# A minibinder against a Chryseobacterium DUF4467 domain-containing protein

Target sequence: MRGIVVFIMAFQLLSCQGKNQEKENCSKENAYNKITQIPEVSKAVNTYKTDKHQIIFTVDEGDYKNKKYYIIKEEQEGEFSNSVWNIFYVDKSDCSVSYYDSVSGDLMSLSQWRSLGKKMKKKYGKN

Starting binder, 70 residues: MVPEEEVERAVEELLREFEENGVEPTEELREILRDMLRDVREEFPDPEEYREAKKYVFQLAFLVLIFEAD

The site combines a helical surface of the target, including Trp113, Met120 and Tyr124, with a strand face bearing Gln76, Ser83 and Trp85. The binder meets it mainly through helices 2 and 3 and the end of helix 1. All structures and outcomes here are computed predictions, unverified by experiment.

Each mutant is made from, and compared with, the incumbent, the best design so far. Residues belong to the binder unless assigned to the target.

## The C-terminus and the strand face

Asp70Asn leaves the predicted hold on the target about the same, and is not kept. Either terminal side chain only grazes target Lys118, so removing the charge presumably costs little.

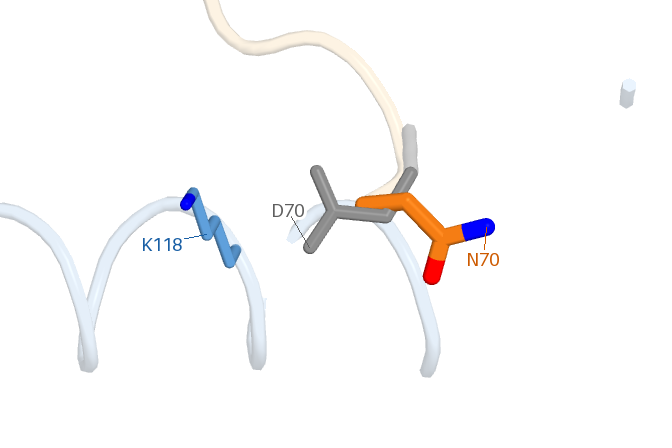
Asp70Asn beside target Lys118, with the old side chain gray, the new one orange and target residues blue. Throughout, dashed lines are the polar contacts of just the one model drawn; only those that persist from model to model count as bonds in the text.

With Asn21Leu/Asp39Ala/Phe44Pro, predicted affinity worsens. At the end of helix 1, Leu21 trades a hydrogen bond to target Ser83 for packing against that residue and target Trp85. In helix 2, Ala39 gives up a salt bridge to target Lys123 and a hydrogen bond to target Tyr124. Loop position 44 makes no lasting contact either way. The lost polar bonds are plausible causes, though the mutations cannot be separated.

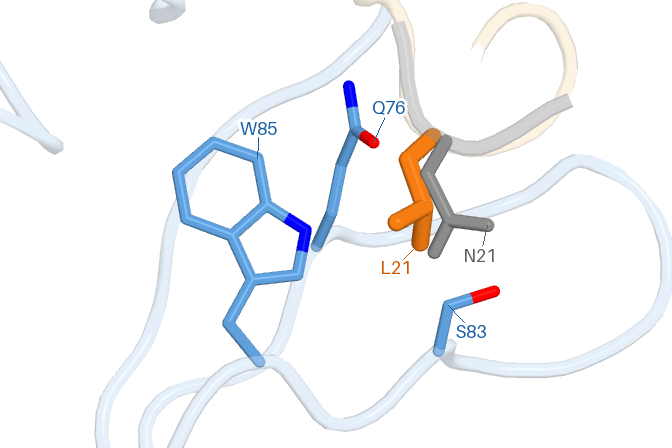
Asn21Leu with target Gln76, Ser83 and Trp85.

## Along helix 3

Val64Ile probably leaves the binder binding less tightly. Isoleucine still rests against target Met120, Lys121 and Tyr124, but the backbone hydrogen bond to that lysine disappears, as does the salt bridge from Glu68 to target Lys43. The extra methyl group may nudge the helix out of place.

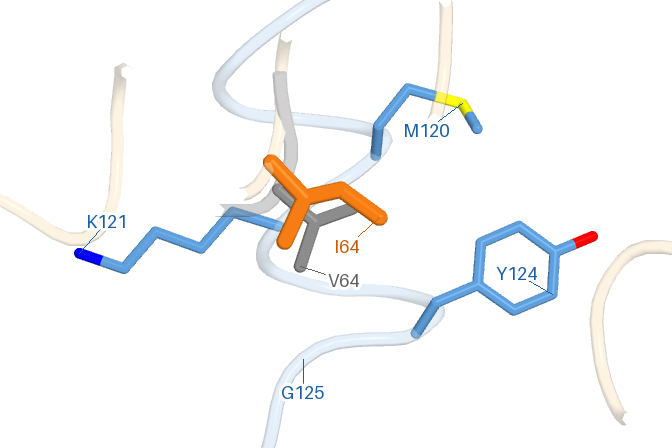
Val64Ile with target Met120, Lys121, Tyr124 and Gly125.

Tyr56Asp registers little change in predicted affinity and is not adopted. Aspartate keeps the contact with target Val103 but brings a like charge near target Asp101, while Phe67 gains a backbone hydrogen bond to target Lys121. The aromatic ring appears dispensable in this setting.

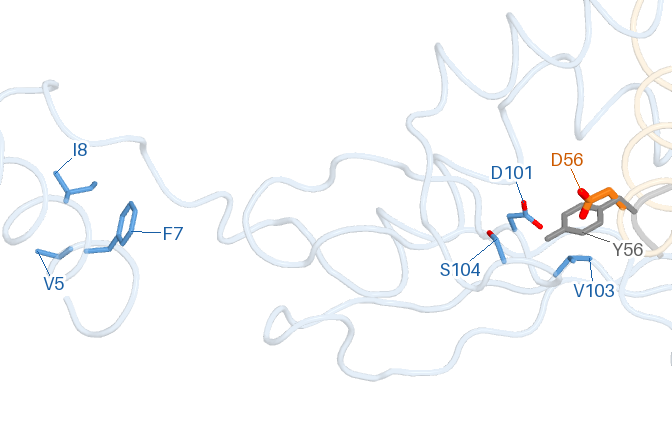
Tyr56Asp with target Asp101, Val103 and Ser104 among its neighbors.

For Phe44Tyr/Leu60Tyr/Glu68Asp, binding probably persists unchanged, and the incumbent stays. Tyr60 preserves leucine's packing on target Leu116 and Met120, reaches target Val103 and hydrogen-bonds to target Asp101. The shorter Asp68 still pairs with target Lys43, and Tyr44 has no stable contact. Added contacts need not bring a net gain.

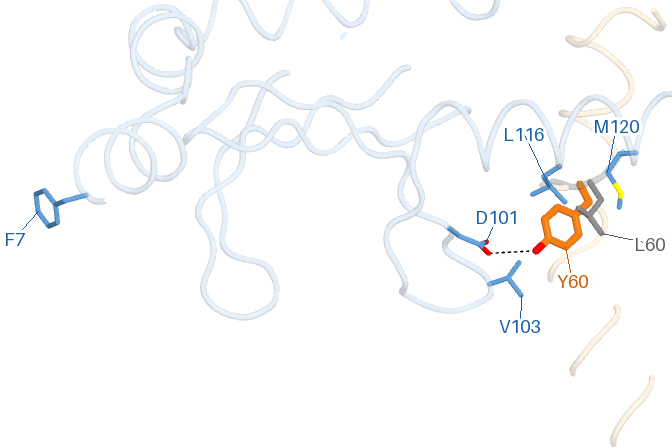
Leu60Tyr with target Asp101, Val103, Leu116 and Met120.

Glu43Gln/Tyr56Arg/Leu60Pro reaches predicted parity with the incumbent and does not replace it. The binder docks differently: Arg56 forms a salt bridge with target Asp101, and Pro60 leaves target Leu116 and Met120 for target Tyr48 and Trp85. Position 43, in helix 2, remains without steady contact. Given the new pose, this says little about proline in the original arrangement.

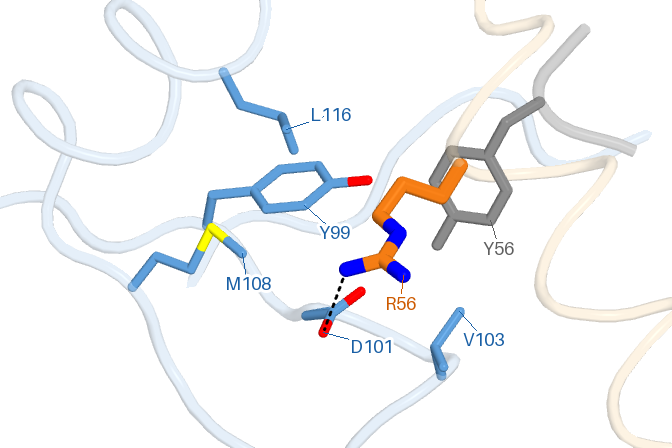
Tyr56Arg with target Asp101, Val103 and Leu116, the old binder overlaid on the new pose.

## Helix 2 and the following loop

Glu31Pro loosens the modelled hold on the target. The glutamate only brushed target Lys126, but with proline both that touch and Glu28's packing on the same lysine vanish. Proline lacks the amide hydrogen needed within a helix, so it may distort this stretch.

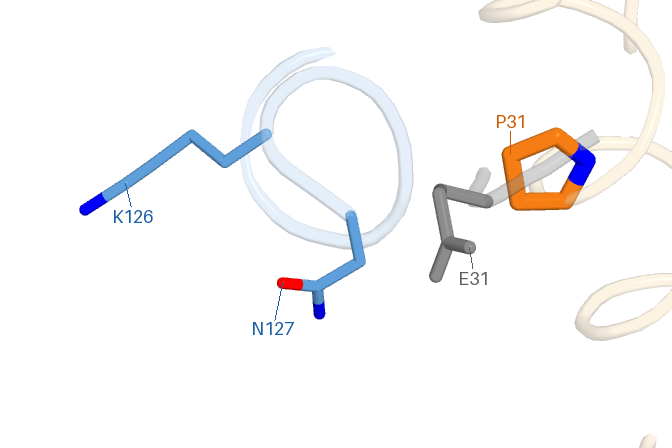
Glu31Pro with target Lys126 and Asn127.

With Phe44Tyr alone, predicted affinity improves, and this mutant becomes the incumbent. Neither ring contacts the target consistently. Phe67 gains a backbone hydrogen bond to target Lys121, but that also appeared with Tyr56Asp without benefit, so the contacts do not explain the gain.

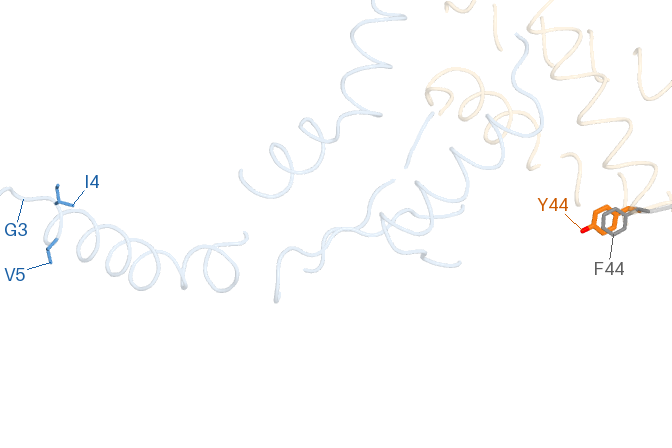
Phe44Tyr with target Gly3, Ile4 and Val5.

Glu31Asp/Asp35Ser/Val64Thr probably leaves the binder binding less tightly. The pose shifts, Asp31 no longer brushes target Lys126, and Ser35 forfeits the salt bridge to it. In helix 3, the more polar Thr64 loses valine's packing on target Tyr124. A weakened grip on these neighboring target residues may be responsible, although no mutation is isolated.

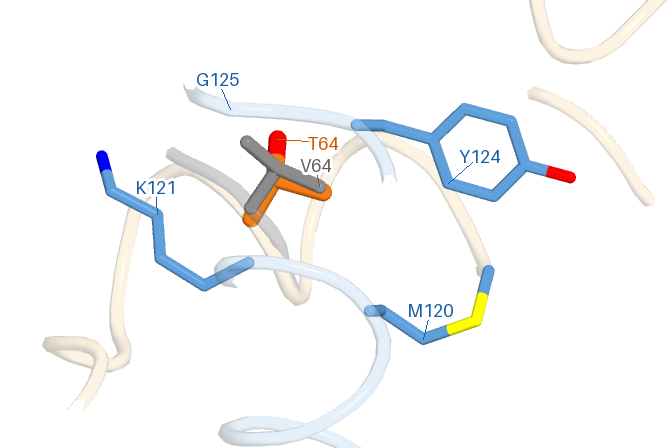
Val64Thr with target Met120, Lys121, Tyr124 and Gly125.

## The end of helix 3 and the central contacts

Phe62Leu/Ala69Leu/Asp70Asn registers a large rise in predicted affinity and becomes the incumbent. Leu62 maintains the packing on target Trp85. Whereas Ala69 hardly reached target Lys121, Leu69 lies against target Lys43, Ala44 and Thr47, with a backbone hydrogen bond to Lys43. Asn70 makes only glancing contacts.

The pose also shifts, bringing Val23 onto target Trp85 and Glu20 into a backbone hydrogen bond with target His53. Leucine covering another patch of target helix is an attractive explanation, but the credit belongs to the combination.

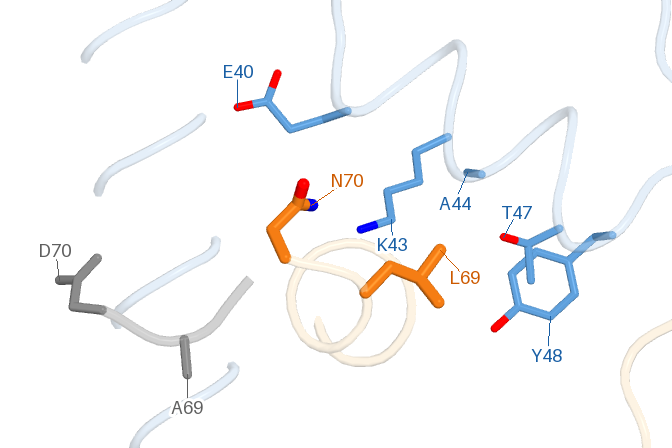
Ala69Leu and Asp70Asn with target Glu40, Lys43, Ala44, Thr47 and Tyr48, the old binder overlaid on the new pose.

For Val23Met/Asp39Met/Leu65Lys, binding probably deteriorates. Met23, in the loop after helix 1, packs on target Tyr48 and Trp85 as valine did, and Lys65 adds a backbone hydrogen bond to that tyrosine. Met39, however, loses the bonds to target Lys123 and Tyr124. Both replacements of Asp39 thus accompany losses, which suggests, without proving, that its carboxylate matters.

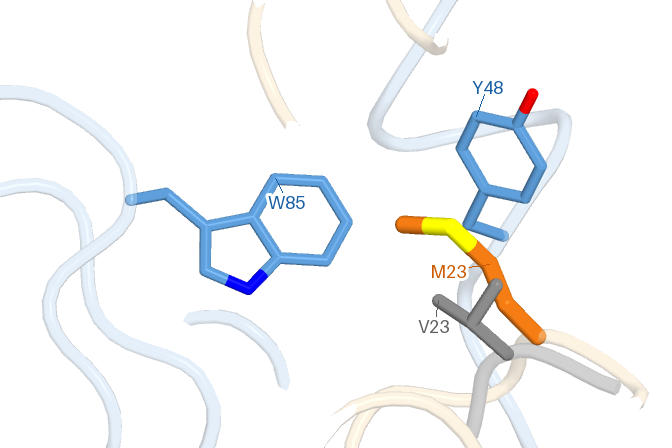
Val23Met with target Tyr48 and Trp85.

Asn21Glu/Leu33Ile/Met36Ile shows predicted parity with the incumbent and is not carried forward. Unlike the earlier leucine, Glu21 can accept side-chain hydrogen bonds, and it retains those to target Ser83 and Trp85. In helix 2, Ile36 takes over methionine's packing on target Tyr124, while position 33 has no regular target contact.

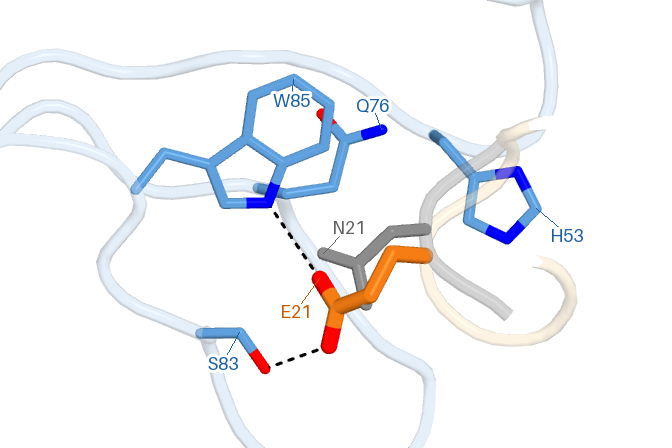
Asn21Glu with target His53, Gln76, Ser83 and Trp85.

## The target's loops and the flanking helix

Tyr56Ile loosens the predicted hold. In the current pose, tyrosine packs on target Ser102 and Val103, whereas isoleucine reaches only the valine. Since aspartate and arginine were tolerated before the pose shifted, any advantage of the ring may depend on this arrangement.

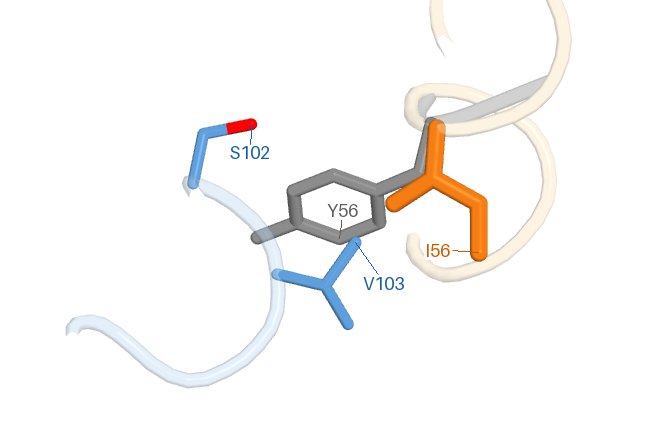
Tyr56Ile with target Ser102 and Val103.

With Ile32Tyr, predicted affinity worsens sharply. The larger helix 2 side chain keeps its contacts with target Tyr124 and Lys126 and adds target Gly125, but Glu68 loses its hydrogen bond to the backbone of target Asn127. The ring may crowd the target's tail away from helix 3.

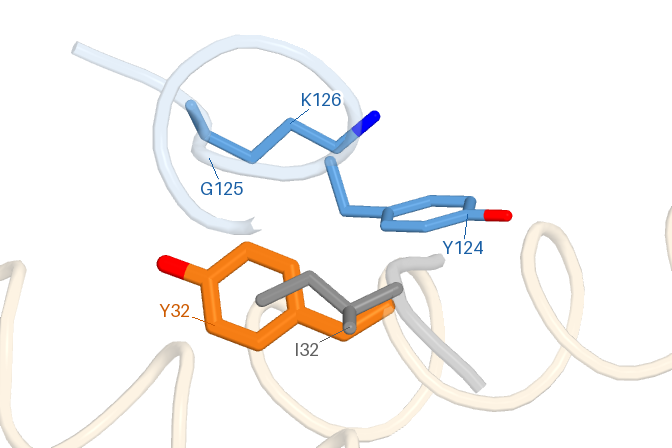
Ile32Tyr with target Tyr124, Gly125 and Lys126.

Glu68Ala probably leaves the binder binding less tightly. In this pose, glutamate lies along target Lys121 and hydrogen-bonds to the backbone of target Lys126 and Asn127. Alanine can make neither bond and scarcely meets Lys121, suggesting that the carboxylate tethers the target's tail.

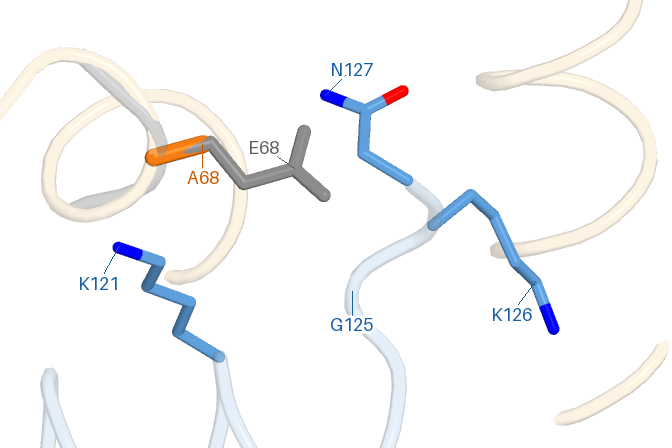
Glu68Ala with target Lys121, Gly125, Lys126 and Asn127.

Arg51Glu/Ile66Phe/Asn70Asp registers a large fall in predicted affinity. Phe66 keeps isoleucine's contact with target Ala44 but exchanges target Glu40 for target Trp85, and Glu68 again loses its bond to target Asn127. Position 51, early in helix 3, makes no steady contact, and Asp70 only skims the surface. Bulk at 66 is one suspect, although the added negative charge could also contribute.

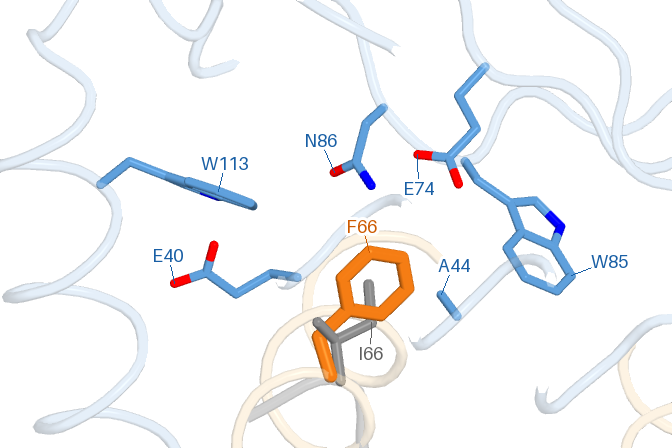
Ile66Phe with target Glu40, Ala44, Trp85 and Trp113.

## What the target wants from a binder

The best design carries Phe44Tyr/Phe62Leu/Ala69Leu/Asp70Asn. It is predicted to bind far better than the start, with a confidently modelled interface.

Final sequence: MVPEEEVERAVEELLREFEENGVEPTEELREILRDMLRDVREEYPDPEEYREAKKYVFQLALLVLIFELN

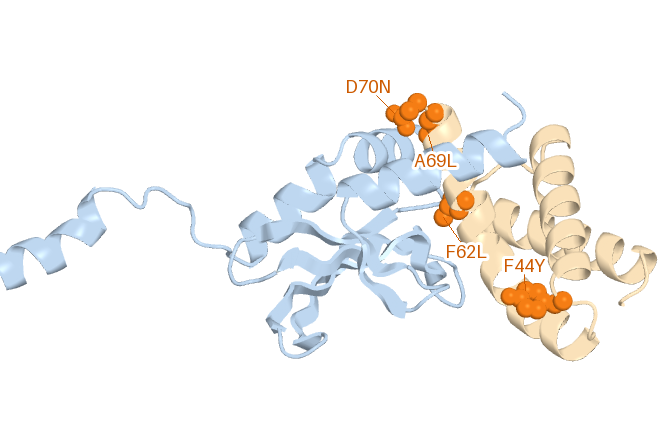
The final complex, with the target pale blue, the binder pale orange and side chains differing from the start as orange spheres.

The predictions favor a hydrophobic face on helix 3. Leu63 and Phe67, never varied, cover the region around target Trp113 and Gly117. Leu60 and Val64 meet target Met120, Leu62 meets target Trp85, and Ile66 and Leu69 lie against the helix bearing target Ala44. Tyrosine is preferred to isoleucine at 56 and, for reasons unexplained, to phenylalanine at 44.

Around this core, the models favor a hydrogen-bonding side chain at 21 for target Ser83 and Trp85, and aliphatic residues at 32 and 36 for target Tyr124. Acidic residues at 35, 39 and 68 suit the target's lysine-rich C-terminal segment, with the clearest evidence at 68.

The predictions discourage proline at 31, alanine at 68 and extra bulk at 32, 64 and possibly 66. Added contacts tend not to pay when the bonds to the target's C-terminal segment are lost.